The target was GCN5-related N-acetyltransferase 9 from Arabidopsis thaliana. The binding site spanned several strands and their neighbouring loops and helices, mixing charged side chains with exposed hydrophobic patches.

Target sequence: MVTRMATKVSLEGKRVVLVPYMAEHVPKYHQWMQDSALLEATGSEPLSLEQEYEMQLSWTQDPNKRTFIVLDKDFVKGDLAHGQPHVEAMTGDVNIYMNDVDDPKVAEVEIMIAEPRSRGKGLGKESVLIMMAYGVKNLEIHKFTAKIGESNTASLSLFRKLGFEESSYSGIFKEVTLEYPVTNLRREELLKLLDEVIRHTHSSNNPSDSLLSGEATA

Starting design, a helical minibinder of 93 residues: MSEEEKEEAREEAIELLIELVKYLRSDKVSQEEAEEVVEAIEELLKFHENAEEILKMLENVKELIRTPGFRVNKELIAEVIETLLEVIKILEQ

A model of the two together, with the target as the first chain:
Amino acid sequence: MVTRMATKVSLEGKRVVLVPYMAEHVPKYHQWMQDSALLEATGSEPLSLEQEYEMQLSWTQDPNKRTFIVLDKDFVKGDLAHGQPHVEAMTGDVNIYMNDVDDPKVAEVEIMIAEPRSRGKGLGKESVLIMMAYGVKNLEIHKFTAKIGESNTASLSLFRKLGFEESSYSGIFKEVTLEYPVTNLRREELLKLLDEVIRHTHSSNNPSDSLLSGEATA
Amino acid sequence: MSEEEKEEAREEAIELLIELVKYLRSDKVSQEEAEEVVEAIEELLKFHENAEEILKMLENVKELIRTPGFRVNKELIAEVIETLLEVIKILEQ
């Protein structure tokens, strides 16, 4: 049986819950994108609120992107089972982009923990690991990359601790590229991690979704 | 410019084109940064044997990038990416 709900699954770890990026999240996301330190750290520029809603729709409709909002589990109120946005617990996002020119199974990973109260708790590490495991299982990714501003020492430290290794540097973008080949051992470790993640599947009311999810029969 | 210098410039331009496509696909580049990268590519390719065609394509790319709302307009972004990929194809011939 295959059920397609690619943007309608939530992934509950030990300290984070990764939820689909929803319109209800946009005002808080927009607030984050008004902070100059966050803009610099993520290589972003500010958008109007209207443009932020347009960007959210674009991200959720792009077959080459997967986006989850990161919830700090310490602040989640209520039931995870019904696809609720839990804006009160929002603390960041984690993304993968299948953006490589030559290999559709190479993906770039991006992580932001925007809320100060949620930093230093290992949420970024857990979110990246869950997202990488998701990408290996559901998208057959065989190599991850991370592009990190040369001055973003926190992100560089995070990805190096995860086992990413430097592969190149861009002078024009002032960014380091790190790579993580998914070896057989790494695949096994990521899939074990994913087996410990609780999945919350949410109905989309899309008539075709019940036939197309590869994750429903694991 | 020597033949060796032209080949080095071609290789560097291909690298910049590839990186720009990756950044556009991930929404990680501003309009200003994208334009700066295209201008760097133009400088690298001004003596290329197909420079007239390539520079015209890149000028069209810059016009699309300068369009208000470019960053949230997925049709314009896709057109830019398609054109950049075509330039790569020309350079790899």

All structures and changes in binding described here were predicted by computation, and none was measured. Each candidate was made from the running best, initially the starting design, and compared with it.

The first candidate carried R25L and S26D at the end of the binder's first helix. Arg25 had hydrogen-bonded to target Lys65 and Asp100 and rested on Asn99, while Ser26 lay against target Tyr97. Computed binding fell sharply. No reliable bound arrangement emerged, so the cause was uncertain, although leucine could not have replaced arginine's side-chain hydrogen bond.

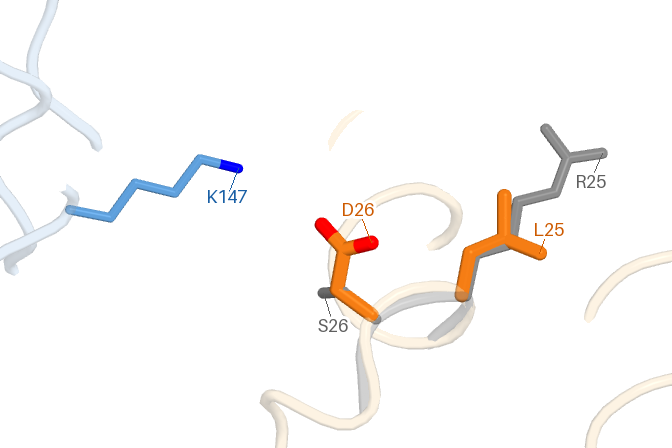
R25L and S26D with target Lys147, the old binder overlaid on the new pose; old side chains are gray, new ones orange and target residues blue. Here and below, any dashes link polar atoms that lie close in one sampled model; the text goes by what most predictions agree on, which may be fewer bonds.

The next candidate paired S26E, beside target Tyr97, with D27N in the following loop. Binder Asp27 had touched target Met55, hydrogen-bonded to Trp59 and formed a salt bridge with Lys65. There was a large drop in computed binding, and the binder could not be placed with confidence. Crowding at position 26 or the loss of charge at 27 may have contributed.

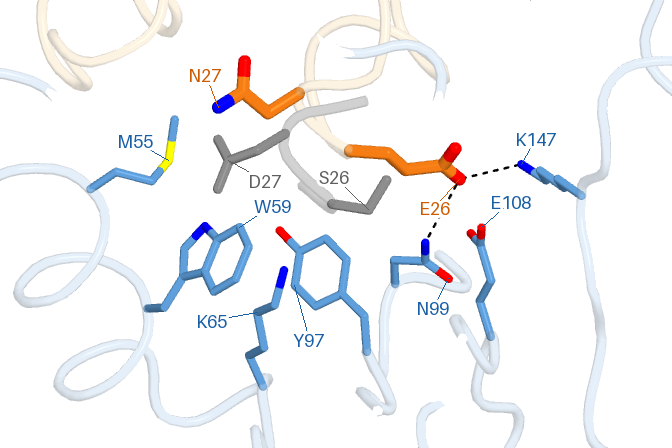
S26E and D27N with target Met55, Trp59, Lys65 and Tyr97.

I18K and K22S altered the first helix. Ile18 had rested on target Val101, while Lys22 contacted target Asn99 and paired with Asp100, close to the like-charged Lys147. Computed binding rose greatly, and this became the running best. Lys18 kept the Val101 contact and added a salt bridge to target Asp102, and Ser22 hydrogen-bonded to Asn99. Both the new charge pair and relief of repulsion were plausible causes, but their shares could not be separated.

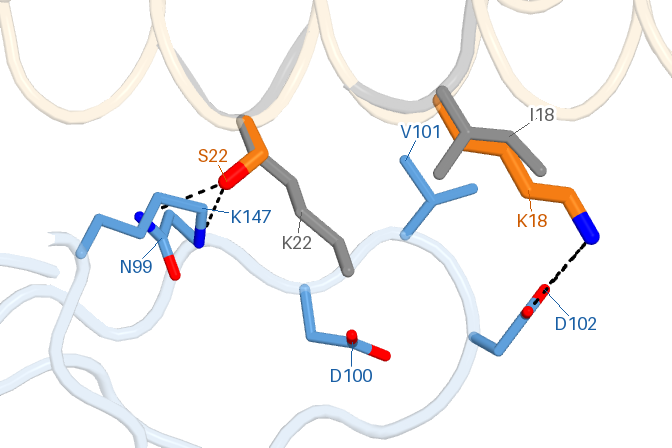
I18K and K22S with target Asn99, Asp100, Val101, Asp102 and Lys147.

K18V replaced the lysine contacting target Val101 and Asp102, and E36V replaced a second-helix glutamate lying against target Ile172. Computed binding went down. Val18 reached only Val101, and Val36 scarcely met Ile172, suggesting that short, branched side chains covered this surface less well.

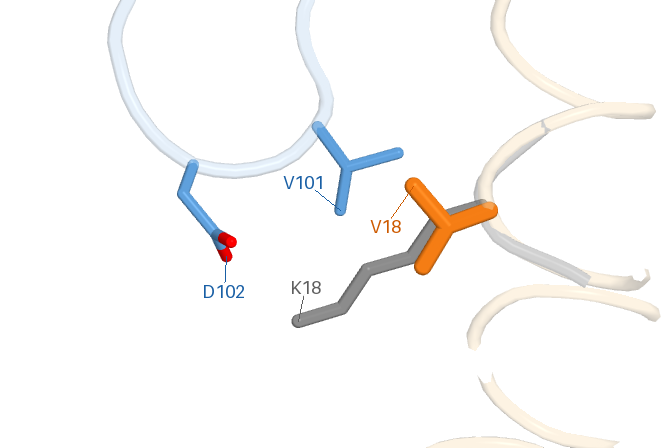
K18V with target Val101 and Asp102.

Another candidate combined S22L with Q31Y. Ser22 had hydrogen-bonded to target Asn99, whereas Gln31 only grazed target Glu45. The pair lowered computed binding. Tyr31 remained peripheral, while Leu22 lay against target Asn99 and Lys147 without the serine's hydrogen bonds, and binder Arg25 lost its backbone bond to target Lys65. A hydrophobic side chain probably suited these polar surroundings poorly.

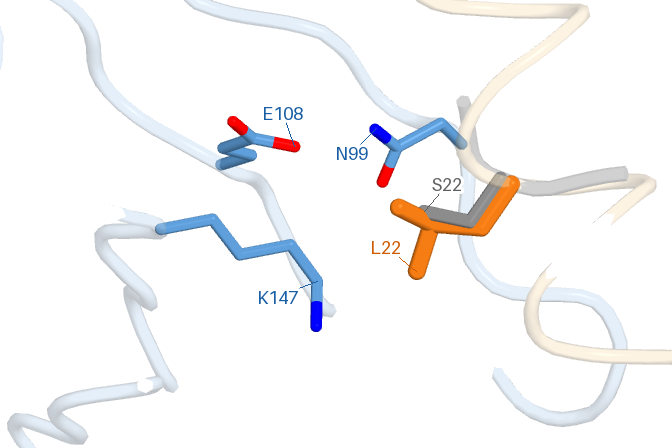
S22L with target Asn99, Glu108 and Lys147.

E19M and V21P both fell within the first helix. Glu19 had hydrogen-bonded to target Ser170 and touched Phe173, and Val21 had packed against target Val101. Computed binding dropped steeply, leaving no dependable model of the complex. Proline lacks the backbone hydrogen needed within a helix and may have distorted it, though the methionine could not be excluded as a cause.

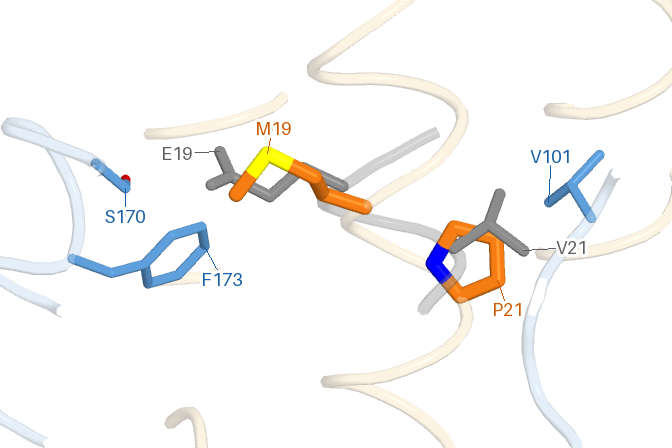
E19M and V21P with target Val101, Ser170 and Phe173.

S22Q lengthened the side chain beside target Asn99, and V37I enlarged a valine contacting target Ile172 and Phe173. Computed binding was essentially unchanged, and neither edit was kept. Gln22 retained the backbone bond to Asn99 and added a hydrogen bond to target Asp100, but Ile37 touched only Phe173, and binder Glu19 lost its bond to target Ser170. Gains and losses may have cancelled.

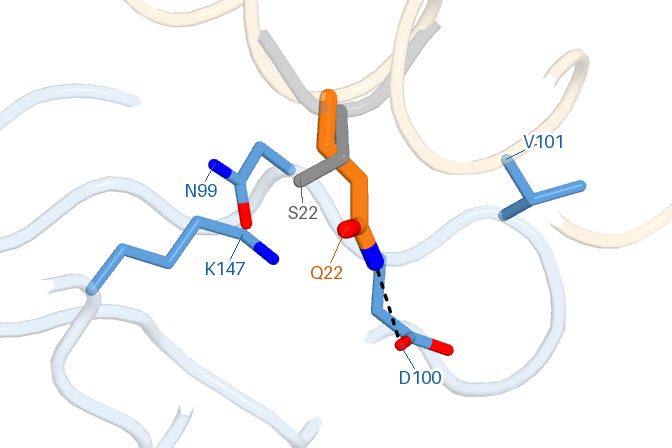
S22Q with target Asn99, Asp100, Val101 and Lys147.

E19K reversed the charge next to target Ser170 and Phe173, while S26L replaced the serine against target Tyr97. A large fall in computed binding followed. Lys19 touched Ser170 without a hydrogen bond and no longer met Phe173. Leu26 contacted Tyr97 and Asn99, but the backbone bonds from binder Ser22 to target Asn99 and from binder Arg25 to target Lys65 disappeared. Extra bulk may have displaced the helix end, and the charge reversal may also have mattered.

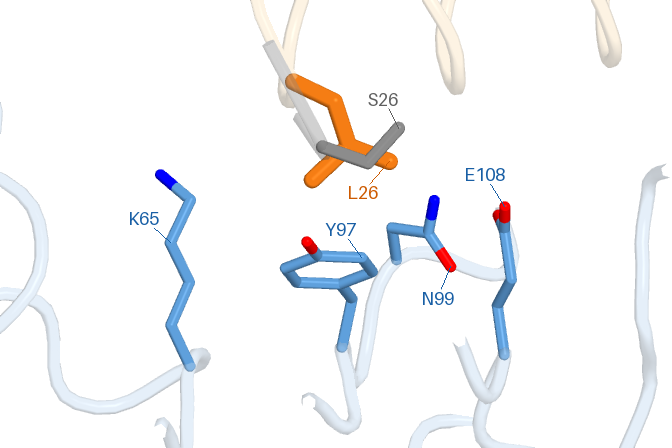
S26L with target Lys65, Tyr97, Asn99 and Glu108.

E15K and Y23K came next. Glu15 had no persistent target contact, whereas Tyr23 lay against target Lys147, Phe173 and Glu175, hydrogen-bonding to the last. Computed binding went up, and both edits entered the running best. Lys15 hydrogen-bonded to the backbone of target Tyr169, and Lys23 formed a salt bridge with Glu175 while still touching Phe173. Lysine's hydrocarbon stem and charged tip appeared to suit this aromatic and acidic pair, although either edit could have produced the gain.

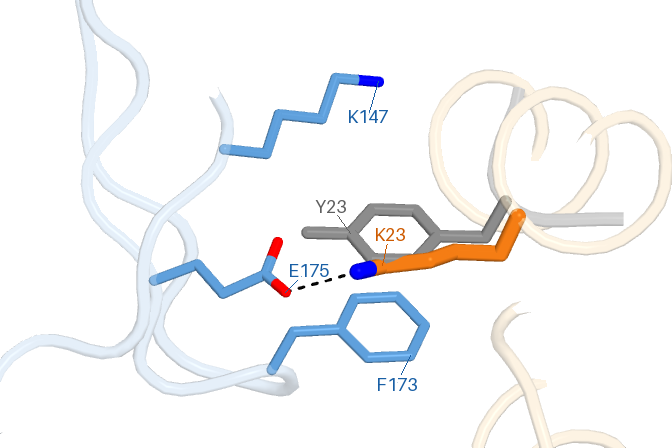
Y23K with target Lys147, Phe173 and Glu175.

S30T and R71V changed two binder loop residues facing target Glu45, which Ser30 had touched and Arg71 had held in a salt bridge. Computed binding stayed about level, so the running best stood. Both new side chains contacted Glu45, and binder Lys28 exchanged a hydrogen bond to target Ser44 for contacts with Thr42, Trp59 and Tyr97. The salt bridge seemed dispensable, or its loss was offset.

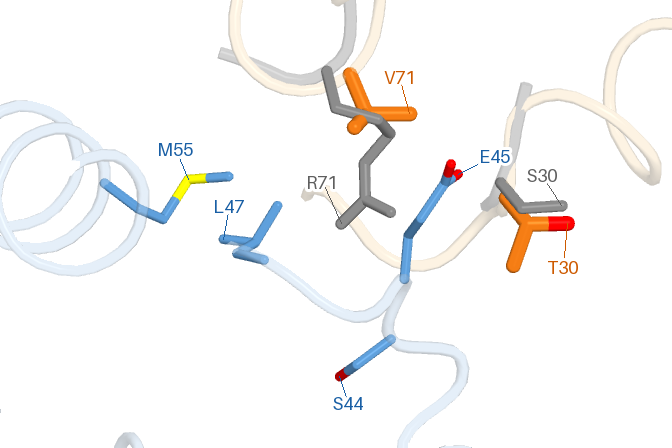
S30T and R71V with target Ser44, Glu45, Leu47 and Met55.

K23Y and D27N each neutralised a binder charge. Lys23 had paired with target Glu175, and Asp27 with target Lys65 while also hydrogen-bonding to Trp59. Computed binding declined. Tyr23 and Asn27 made hydrogen bonds in place of the salt bridges, and the bond to Trp59 was lost. Weaker electrostatic attraction at one or both positions was a likely reason.

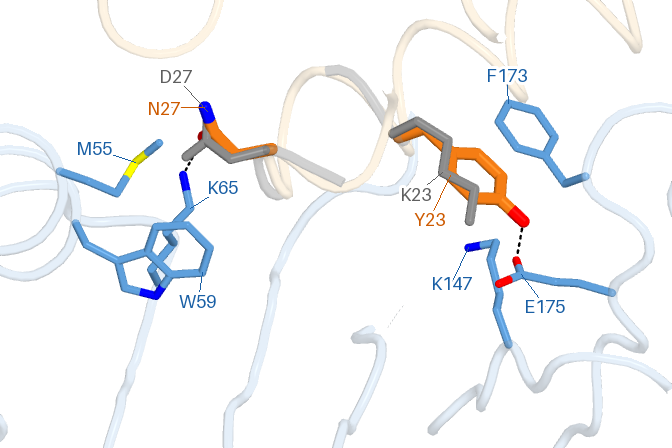
K23Y and D27N with target Trp59, Lys65, Phe173 and Glu175.

L16I, at a leucine resting on target Ile172, was combined with R71V, at the arginine paired with target Glu45. Computed binding edged up, making this the running best. Ile16 kept the Ile172 contact, Val71 lay against Glu45, and binder Lys28 again reached target Trp59, Tyr97 and the Thr42 backbone. Because that rearrangement had also accompanied S30T and R71V without a gain, the contacts did not explain the slight improvement.

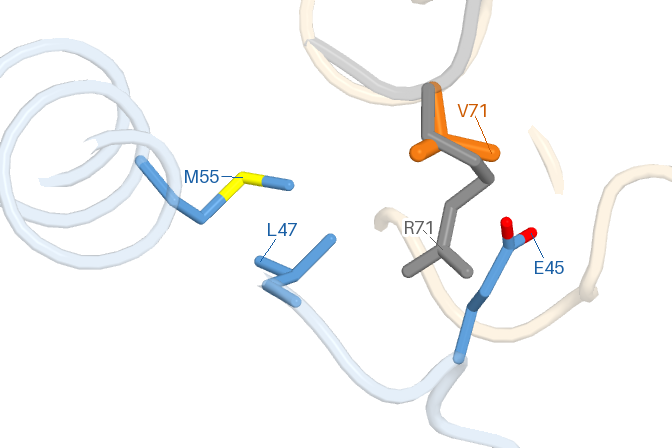
R71V with target Glu45, Leu47 and Met55.

S22K and D27N replaced the serine bonded to target Asn99 and the aspartate engaging target Trp59 and Lys65. Together they brought computed binding down. Lys22 gained a salt bridge to target Asp100 but sat near Lys147, while Asn27 lost the Trp59 hydrogen bond and held Lys65 without a charge pair. Repulsion at position 22, neutralisation at 27, or both probably outweighed the new bridge.

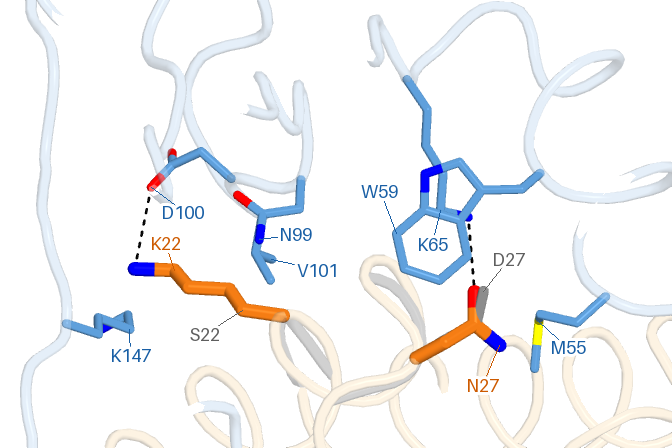
S22K and D27N with target Trp59, Lys65, Asn99, Asp100 and Lys147.

K15E and K18H replaced one lysine bonded to the backbone of target Tyr169 and another contacting target Val101 and Asp102. Computed binding hardly moved, and the edits were not retained. Glu15 made no lasting contact, and His18 touched only Val101. Neither the Tyr169 bond nor the Asp102 salt bridge therefore appeared essential, which pointed tentatively to positions 22 and 23 in the earlier gains.

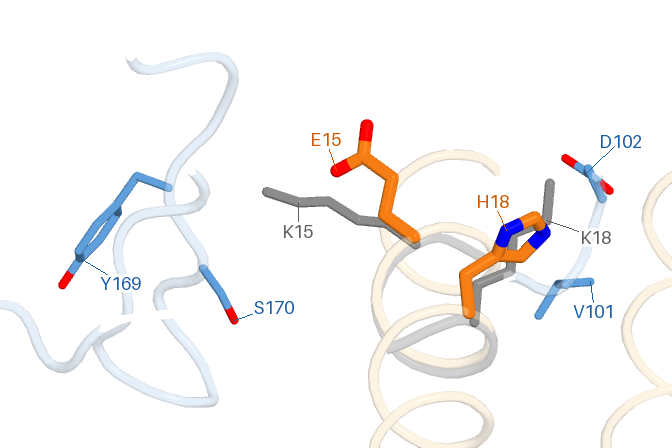
K15E and K18H with target Val101, Asp102, Tyr169 and Ser170.

The best design overall carried E15K, L16I, I18K, K22S, Y23K and R71V. Its computed binding was far above that of the starting design, and its interface was predicted with confidence.

Final sequence: MSEEEKEEAREEAIKILKELVSKLRSDKVSQEEAEEVVEAIEELLKFHENAEEILKMLENVKELIRTPGFVVNKELIAEVIETLLEVIKILEQ

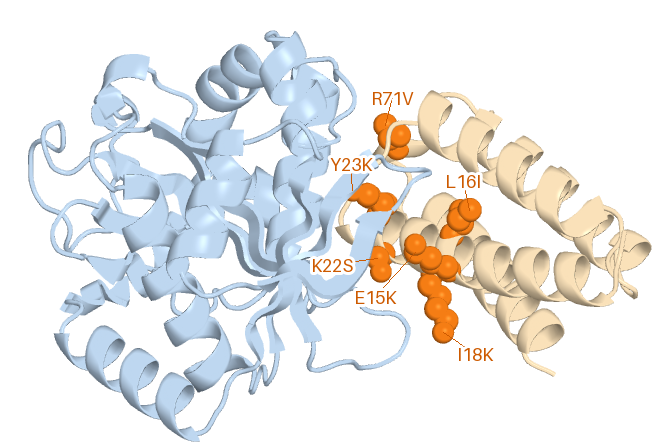
The final complex, with the target pale blue, the binder pale orange and side chains that differ from the start as orange spheres.

Taken together, the predictions favored an interface carried by the binder's first helix and the loop after it, although paired edits left individual contributions uncertain. The preferred pattern was a neutral polar residue at binder position 22 beside target Asn99, lysine at 23 against target Phe173 and Glu175, and aspartate at 27 against target Trp59 and Lys65. The best design also kept Glu19 and Arg25 as hydrogen-bonding partners and a small serine at 26. Hydrophobic side chains at binder positions 16, 21 and 37 covered target Ile172, Val101 and Phe173. Position 18 accepted lysine or histidine, whereas designs with isoleucine or valine there fared worse, and positions 15 and 71 were tolerant.

The predictions disfavored candidates with acidic or bulky residues at 26, leucine or lysine at 22, asparagine at 27, replacements of Glu19 or Arg25, or proline within the first helix. An additional salt bridge did not by itself ensure higher computed binding.